# Reading a charged, ridged surface: an antibody Fv against a HEAT repeat protein

The target is a HEAT repeat protein from Actinomycetota, a stack of short helices. The site on it poses a mixed problem. Small apolar residues (Ala, Val, Leu) form shallow patches, while Asp, Glu and Arg sit close around them. A binder must fill the patches without leaving charges unanswered. Nothing here was measured in a lab: the structures are modelled, and each effect is called from a structure prediction model's own score for the interface.

Target sequence: MPDDIENLVRRLVGGDSTVAPELLDLAKTDNSPILLVAAALVAGAPGDLLTRATASAATTRDRQLVAIATAHLDGDEDRLDGFVRDHLAEHPDNVLVAWIAAQHIDPQR

Starting design, VH then VL: VH: EVQLVESGGGLVQPGGSLRLSCAASGFIARLNYVHWVRQAPGKGLEWVASILRYYGIISYADSVKGRFTISADTSKNTAYLQMNSLRAEDTAVYYCARADLFLLVFYDDDEDSEYWGQGTLVTVSS VL: DIQMTQSPSSLSASVGDRVTITCRASQSVSIYVAWYQQKPGKAPKLLIYSTSNLDSGVPSRFSGSRSGTDFTLTISSLQPEDFATYYCQQYRKSSTFGQGTKVEIK

In silico complex, binder last:
Amino acid sequence: MPDDIENLVRRLVGGDSTVAPELLDLAKTDNSPILLVAAALVAGAPGDLLTRATASAATTRDRQLVAIATAHLDGDEDRLDGFVRDHLAEHPDNVLVAWIAAQHIDPQR
Amino acid sequence: EVQLVESGGGLVQPGGSLRLSCAASGFIARLNYVHWVRQAPGKGLEWVASILRYYGIISYADSVKGRFTISADTSKNTAYLQMNSLRAEDTAVYYCARADLFLLVFYDDDEDSEYWGQGTLVTVSS
Amino acid sequence: DIQMTQSPSSLSASVGDRVTITCRASQSVSIYVAWYQQKPGKAPKLLIYSTSNLDSGVPSRFSGSRSGTDFTLTISSLQPEDFATYYCQQYRKSSTFGQGTKVEIK
């Protein structure tokens, strides 16, 4: 269910790591792009999860989310910064993108 | 401890300009947004502008678009609000606030998600 | 713009009373509503974010809830220090404050 997935994602980004097994279990059968991206972030690898997310992403919002997650997991910081800026300008409420962005914000900059 | 100090307020004639500053000491990385919020005498709060410092993402209230410009100087840990073409209805106390990237998530810790300055008064009068 | 219609504009209550303040968003704002307390001559203070999450150091007598586009701040047992004006804020798209509710202690 979208509401269940959204709640798990909010708990994850809020620091509740105990949701990780549930996200991974749901990702076995559910192709929601936000779920698959969240599962990929928990697993720490782009693997099959991001390939499935790419295939199921039907909106610009979801395609951008997948691109951001891919750049993040690949360590491609230059592409990540551009992708995050473009996305957050239009979708400031995307919690997964905000969470990825927060991990790359240097307090010294 | 995070402390914010606004400055630059004062009396100005209609059509004039002012530049407000918001200087921060004690910084927490997750407090990356700067907001300007104003309050006219005896009135409620009105959001004016925001900047997400790291990415330079800016938004404005419709009432100030084209007249006000928000910016930040990360080397000074200071944000600015340039106010041009001022009108009587811009008279207010102007607050700056530093906030979490978004107040979108639950944080289970002892630190505040948002900090406010004391405000600086702007009076637009003939 | 998303409008936040806050009610009541003012209320009087006794210490120990349960107080309820509501805001209605003109369109969906998901959970992205905050509540602020402001005392005379002071800057606003964040009480609640994301509908129901208490900010650091906020007493547990404060709570927030949502039903669709209707958001509620509840003070379960009003204390003398709760005399203040309260504002809701949506922050899903730009930001919009409600008009405020002045709470007076009898």

Residues are numbered sequentially along each chain. At the start, VH Tyr54, Tyr55 and Ile57 cover target Arg85, Leu88, Ala89, Ile105 and Arg109. The VH CDR-H3 leans on Ala98, and VL meets Arg10 and Asp93.

## CDR-H2 on the helices

What happens when VH takes Ile57Arg, Phe102Ile and Asp108Asn while VL takes Ile31Leu?

Prediction: this design is expected to be a much weaker binder, so the starting design remains the best design so far. Ile57 had packed on target Leu88 and Ala89, Phe102 on Ala98, and VL Ile31 on Arg10; Asp108 only grazed Gly14. The model offers no trustworthy placement for the variant. A likely factor is the charge that Arg57 brings to an apolar patch.

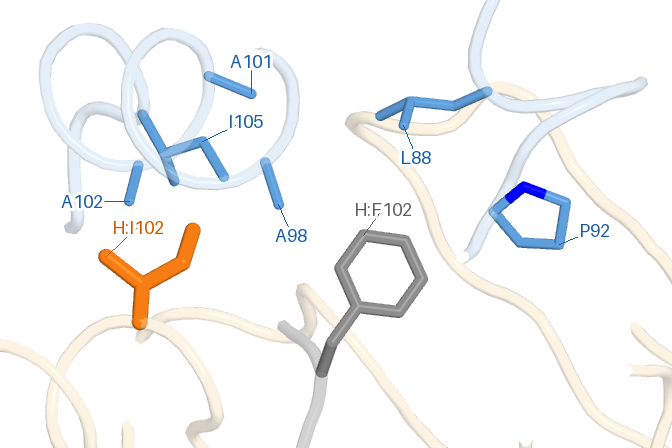
VH Phe102Ile near target Pro92, Ala98 and Ala102, with the old side chain gray, the new one orange and the target's residues blue. Here and below, any dashes link polar atoms that lie close in one sampled model; the description keeps to bonds found in a majority of the models.

How does the starting design respond to VH Leu52Asn, Tyr54Trp and Leu104Asn?

Prediction: the mutations together are expected to reduce affinity greatly, and the starting design stays in place. Tyr54 had packed on target Ile105 and Arg109 and hydrogen-bonded to Arg109. Leu104 lay against Asp93, and Leu52 touched Leu88 lightly. No reliable pose emerges afterwards. Trp54 lacks the hydroxyl of Tyr, which may be part of the cost.

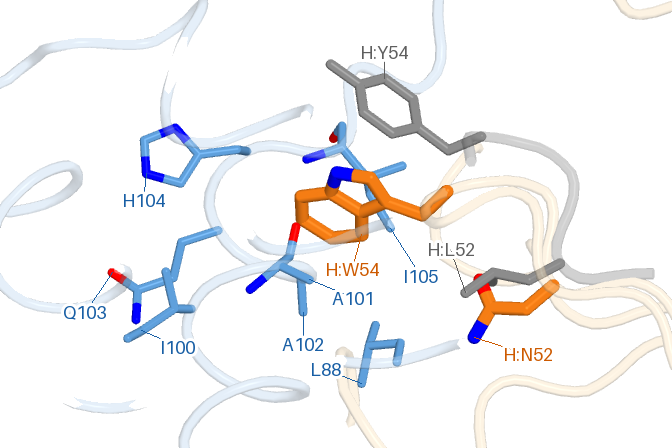
VH Tyr54Trp and Leu52Asn near target Leu88, Ala101 and Ile105.

And if the same loop carries VH Tyr54Leu, Tyr55Glu and Ile57Gly?

Prediction: the change is expected to hurt, and the starting design is kept. Tyr55 had packed on target Val84, Arg85 and Ala101, with a backbone hydrogen bond to Arg85. Again the model cannot place the variant with confidence. Gly57 has no side chain to cover Leu88 and Ala89, a plausible contributor among three changes.

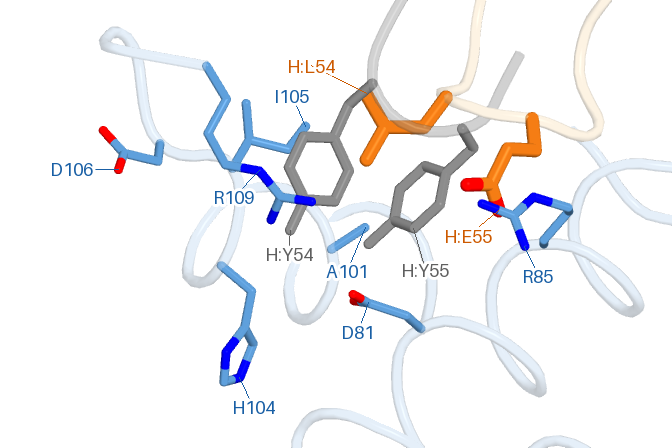
VH Tyr55Glu and Tyr54Leu near target Asp81, Arg85, Ala101 and Ile105.

## The VL edge and the middle of CDR-H3

Would the starting design gain or lose from VH Val105Leu with VL Ser30Phe and Tyr32Phe?

Prediction: this design is superior by the score and becomes the best design so far. VL Phe32 gives up Tyr32's hydrogen bonds to target Arg10 and the Asp93 backbone, but still packs on Asp93. VL Phe30 now packs on Asp3 and Glu6. VH Leu105 swaps packing on Val13 and Val95 for light touches elsewhere. Nearby, VH Arg30 reaches Ala102, Leu31 reaches Ala98 and Tyr54 reaches Asp81, while VH residues 101, 102 and 104 lose packing. The contacts do not show which mutation matters most.

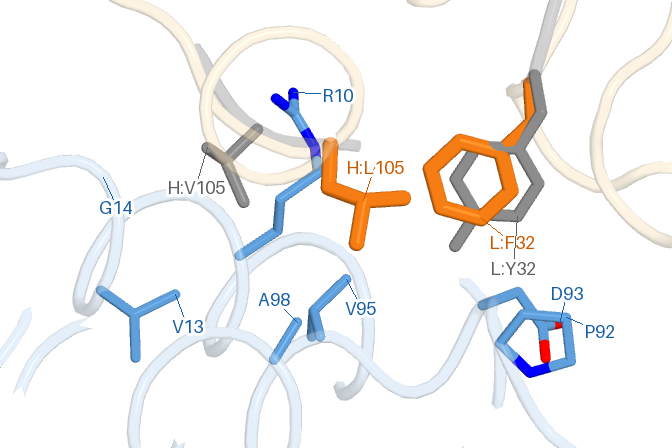
VL Tyr32Phe and VH Val105Leu near target Arg10, Asp93, Val95 and Ala98.

What follows from VH Tyr55Phe and Phe106Leu plus VL Phe30Tyr and Phe32Ala?

Prediction: the modelled interface deteriorates sharply, so the previous design still leads. Before the change, VH Phe106 packed on target Val13, Gly14, Val95, Ala98 and Trp99, VL Phe30 on Asp3 and Glu6, and VL Phe32 on Asp93. Afterwards no contact can be read with confidence. Ala32 is probably too small to replace the ring beside Asp93, though four changes arrived together.

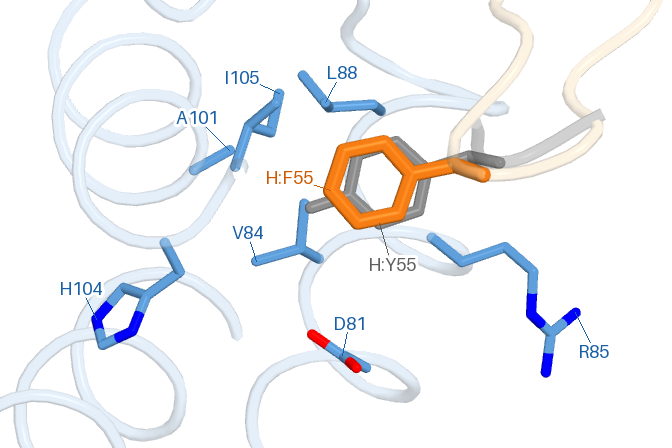
VH Tyr55Phe near target Asp81, Val84, Arg85 and Ala101.

## Where CDR-H3 and CDR-L3 meet the target

Can the best design so far take VH Phe102Leu and Phe106Leu along with VL Arg92Ser?

Prediction: yes, this is expected to be a stronger binder, and it is carried forward. VH Leu102 packs on target Ala98 and Trp99, and Leu106 keeps Val13 and Gly14. VL Arg92 had a salt bridge with Asp93; Ser92 has a hydrogen bond to it instead. VH Leu105 gains Asp93 and Val95, and Tyr107 gains Arg10. One inference is that a small polar side chain can still satisfy Asp93.

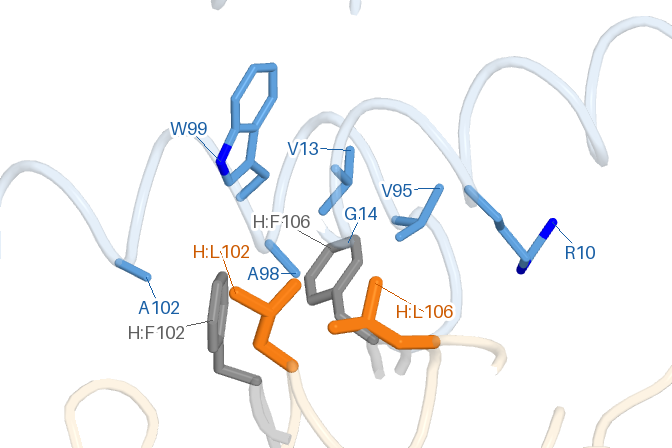
VH Phe106Leu and Phe102Leu near target Val13, Gly14, Ala98 and Trp99.

What do VH Ile28Thr, Asp108Leu and Glu111Asp do in company with VL Phe30Asp?

Prediction: together they are expected to enhance affinity, giving a new best design so far. VL Phe30 had packed on target Asp3, Glu6 and Arg10. Asp30 forms a salt bridge with Arg10, despite lying near the like charges of Glu6 and Asp93. VH Thr28 still packs on Pro107, Leu108 gains Gly14, and residue 111 has no steady contact either way. The pairing of opposite charges at Arg10 may help, but the set was not separated.

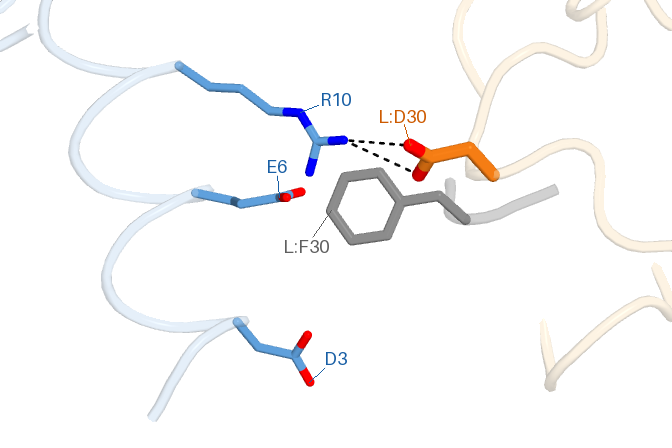
VL Phe30Asp near target Asp3, Glu6 and Arg10.

## CDR-H1 and CDR-H2 at the helix ends

Does the interface hold with VH Tyr54Lys, Leu105Val and Leu106Pro?

Prediction: this design is inferior by the score, and by a wide margin, so it is set aside. Tyr54 had hydrogen-bonded to target Asp81 and packed on Asp81 and Ile105. Lys54 instead hydrogen-bonds to the backbone of His104. Val105 moves to Val13 and Pro106 to Arg10. The whole pose shifts, and VH Arg30, Leu31 and Tyr55 lose packing on Ala102, Ala98 and Ile105. Lys has no aromatic ring to replace Tyr's packing, which may be one cause.

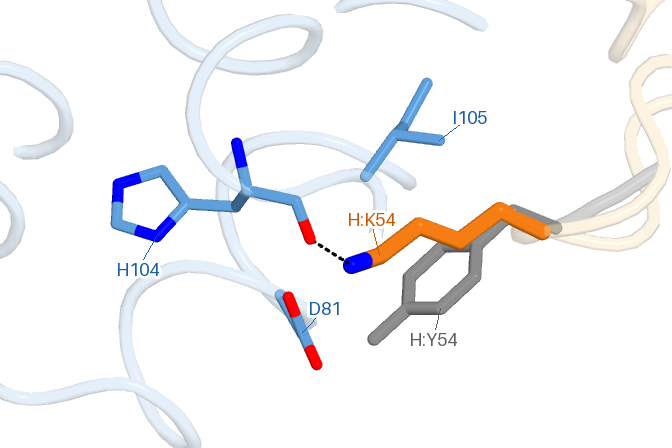
VH Tyr54Lys near target Asp81, His104 and Ile105.

What is the effect of VH Gly26Tyr, Ile57Val and Leu102His?

Prediction: the modelled interface improves, and this becomes the best design so far. Val57 keeps target Arg85 and Ala89 but drops Leu88. His102 loses Leu102's packing on Ala98, Trp99 and Ala102, and residue 26 has no steady contact before or after. As the pose shifts, VH Arg30 gains a backbone hydrogen bond to Asp106, and Leu31 packs on Ala101 and Ile105. These new CDR-H1 contacts may offset the losses in CDR-H3, but no single mutation can be credited.

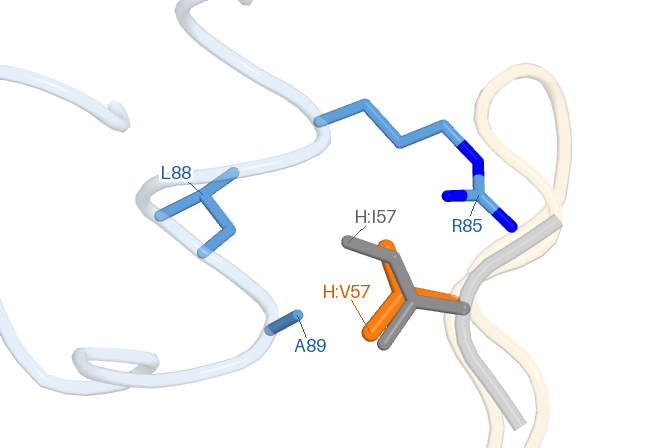
VH Ile57Val near target Arg85, Leu88 and Ala89.

Suppose VH takes Leu31Asn and His102Leu, and VL takes Val33Leu. Which way does the prediction move?

Prediction: affinity is expected to fall, and the previous design stands. VH Leu31 had packed on target Ala101, Ala102 and Ile105, with a backbone hydrogen bond to Asp106; Asn31 keeps no steady contact. Leu102 regains Trp99 and Ala102, while VL residue 33 touches nothing steadily in either form. VH Tyr54 exchanges Asp81 for Asp106 and Arg109 in a shifted pose. Polar Asn probably suits the apolar patch less well than Leu.

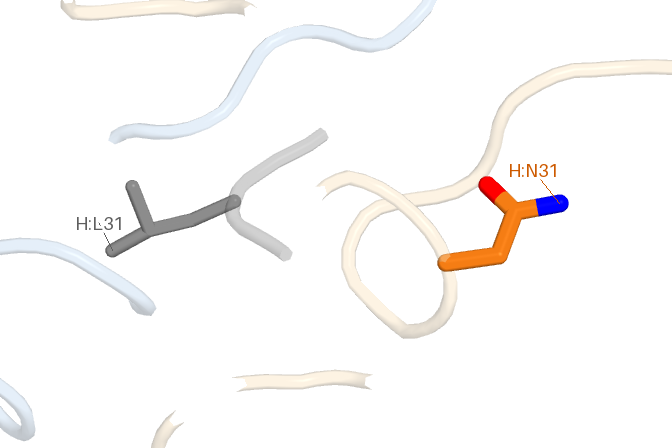
VH Leu31Asn, with no target residue close enough to be drawn.

How does the best design so far fare with VH Arg30His, Tyr54Leu and Leu108His?

Prediction: it is expected to become a far weaker binder, and the mutations are not kept. Arg30's side chain had hydrogen-bonded to the backbone of target Ile105, and its own backbone to Asp106. Tyr54 had held Asp81 by a hydrogen bond, while Leu108 had no steady contact. The variant has no dependable pose. Leu54 cannot make a side-chain hydrogen bond to Asp81, a likely part of the loss.

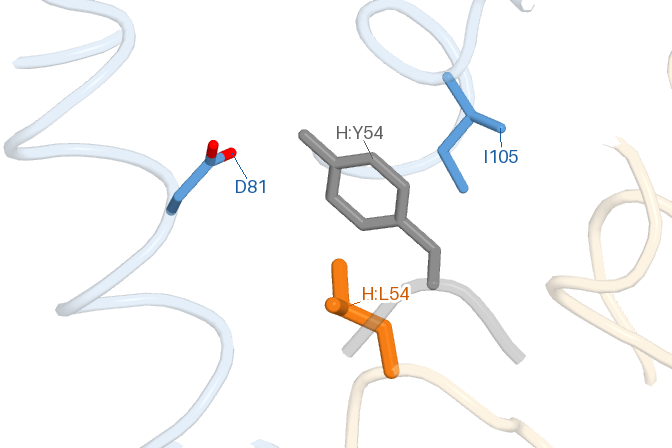
VH Tyr54Leu near target Asp81 and Ile105.

## The CDR-H3 tip and the VL pocket

What becomes of the interface with VH Leu104Val, Leu105Met and Leu106Trp plus VL Lys93His?

Prediction: a large loss of affinity is expected, leaving the best design so far unchanged. The three VH leucines had only brushed target Ala98, Ala102 and Gly14, whereas VL Lys93 hydrogen-bonded to the backbone of Glu90. The model finds no convincing arrangement. Trp106 may be too bulky for its surroundings, but the contacts cannot settle it.

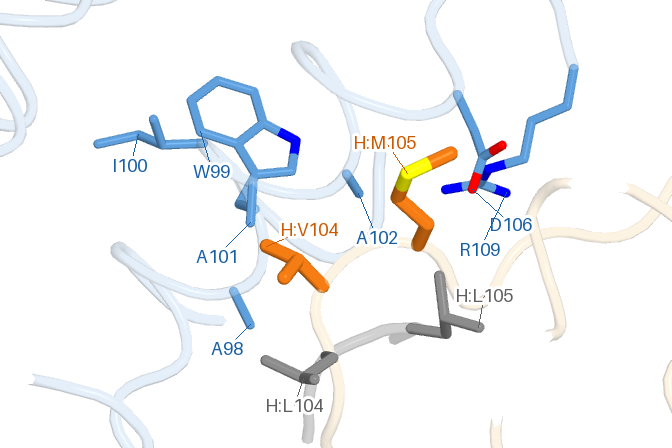
VH Leu105Met and Leu104Val near target Ala98, Trp99 and Ala102.

Is there a gain or a cost in VH Leu103Trp with VL Ile31Tyr and Phe32Lys?

Prediction: the combination is expected to hurt badly, and it is dropped. VL Tyr31 leaves target Arg10 for Asp93. VL Lys32 only skims Glu90, His91 and Asp93, where Phe32 had packed on Asp93 and Val95. The pose moves, and VL Asp30 loses its salt bridge with Arg10. VH Trp103, like Leu103, has no steady contact. The positive charge of Lys32 apparently does not make up for the lost ring.

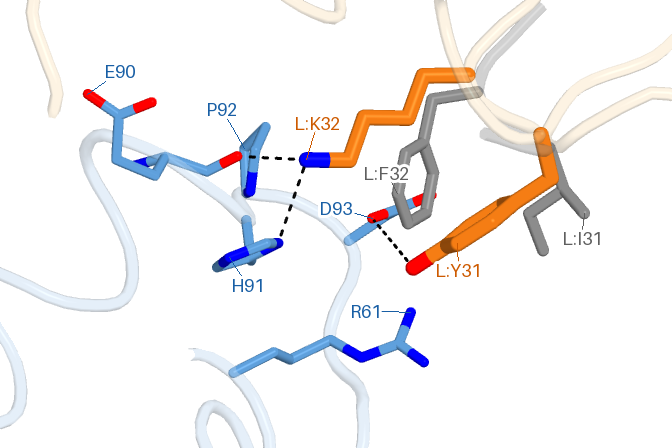
VL Phe32Lys and Ile31Tyr near target Glu90, His91 and Asp93.

What should one expect from VH Tyr55Ser and Leu104Tyr combined with VL Asp30Lys?

Prediction: the modelled interface deteriorates strongly, and the earlier design is retained. VH Tyr55 had packed on target Asp81, Val84, Arg85 and Ala101, and VL Asp30 had paired with Arg10. No firm pose replaces them. Lys30 would set like charge against Arg10, which is a reasonable suspect.

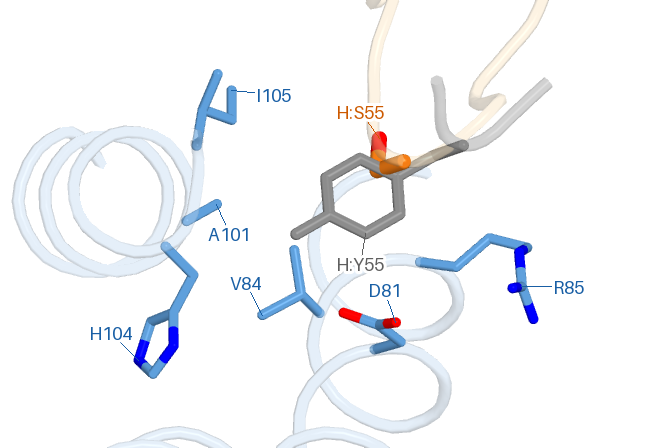
VH Tyr55Ser near target Asp81, Val84, Arg85 and Ala101.

Do VH Leu104Pro and Leu106Arg, with VL Ile31Asn, change the picture?

Prediction: by the score this design is greatly inferior, so nothing is carried forward. VL Ile31 had packed on target Arg10, while VH Leu104 and Leu106 only skirted Ala98 and Gly14. The variant cannot be placed reliably. Asn31 offers less apolar surface than Ile, perhaps one reason among several.

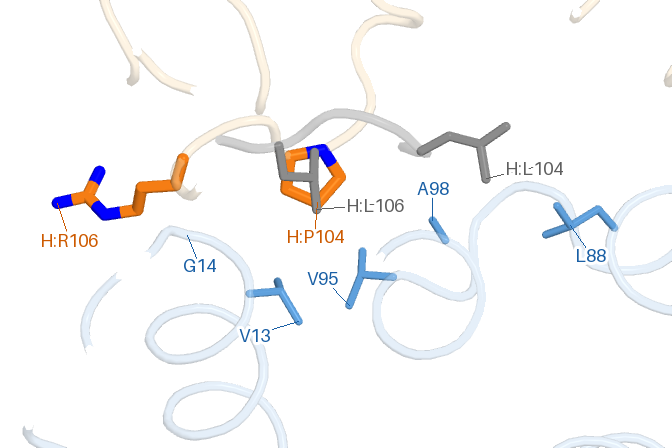
VH Leu104Pro and Leu106Arg near target Val13, Gly14, Val95 and Ala98.

Where do VH Tyr33Ile and Tyr107His with VL Phe32Leu lead?

Prediction: to a much weaker expected binder, and the best design so far is unchanged. VL Leu32 keeps target Asp93 but loses Val95. VH Ile33 loses a slight touch on Pro92, and His107 merely grazes Gly14. In the shifted pose, VH Arg30 and Leu31 lose their backbone hydrogen bonds to Asp106. Leu32 lacks the aromatic ring of Phe, which may matter here.

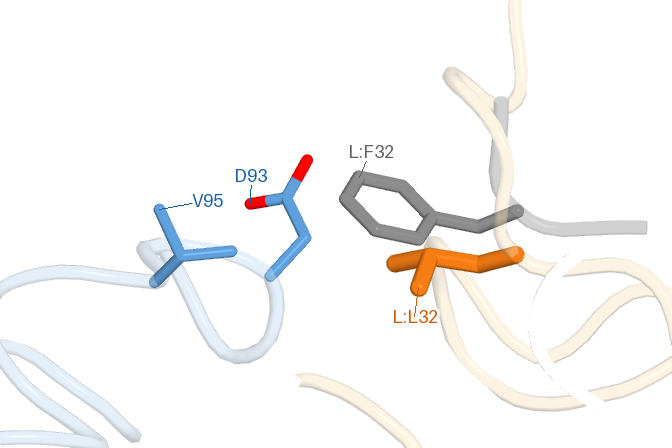
VL Phe32Leu near target Asp93 and Val95.

## What this target wants from a binder

The overall best is the design that introduced VH Gly26Tyr, Ile57Val and Leu102His. It is expected to be a far stronger binder than the starting design.

Final design, VH then VL: VH: EVQLVESGGGLVQPGGSLRLSCAASYFTARLNYVHWVRQAPGKGLEWVASILRYYGVISYADSVKGRFTISADTSKNTAYLQMNSLRAEDTAVYYCARADLHLLLLYLDDDDSEYWGQGTLVTVSS VL: DIQMTQSPSSLSASVGDRVTITCRASQSVDIFVAWYQQKPGKAPKLLIYSTSNLDSGVPSRFSGSRSGTDFTLTISSLQPEDFATYYCQQYSKSSTFGQGTKVEIK

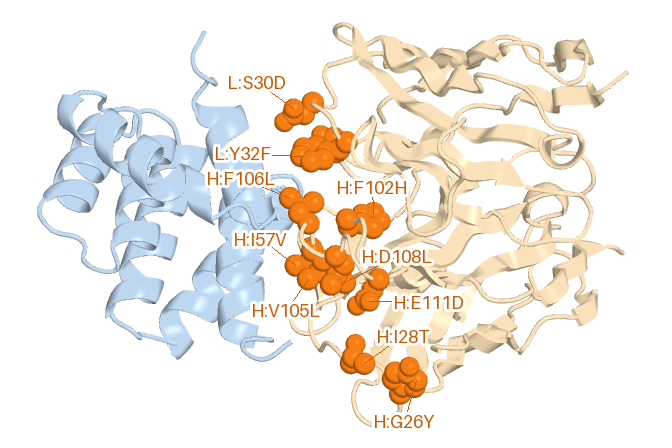
The whole final complex, with the target pale blue, the binder pale orange and the side chains that differ from the start shown as orange spheres.

The predictions favor an aromatic, hydrogen-bonding Tyr at VH 54, facing target Asp81 and Ile105; Trp, Leu and Lys all appear only in losing sets. Tyr is also the safest choice at VH 55, beside Val84, Arg85 and Ala101. VH 57 wants a modest branched apolar side chain: Ile and Val both serve, while Arg and Gly occur in losing designs. In CDR-H1, Leu31 suits the Ala101, Ala102 and Ile105 patch, and Arg30 is worth keeping for its bonds near the helix end.

On VL, Phe32 is favored beside Asp93 and Val95; Ala, Lys and Leu there all come with large losses. Asp30 can answer Arg10, Ile31 packs on that same Arg, Ser92 hydrogen-bonds to Asp93, and Lys93 reaches the Glu90 backbone.

CDR-H3 is harder to read. Leu is accepted at VH 105 and 106, and His or Leu at 102, but every replacement of Leu104 sits in a losing set. Avoid charge on the apolar patches, positive charge facing Arg10, and Pro in CDR-H3. Because mutations always came in groups, these are leanings of the model rather than proven rules.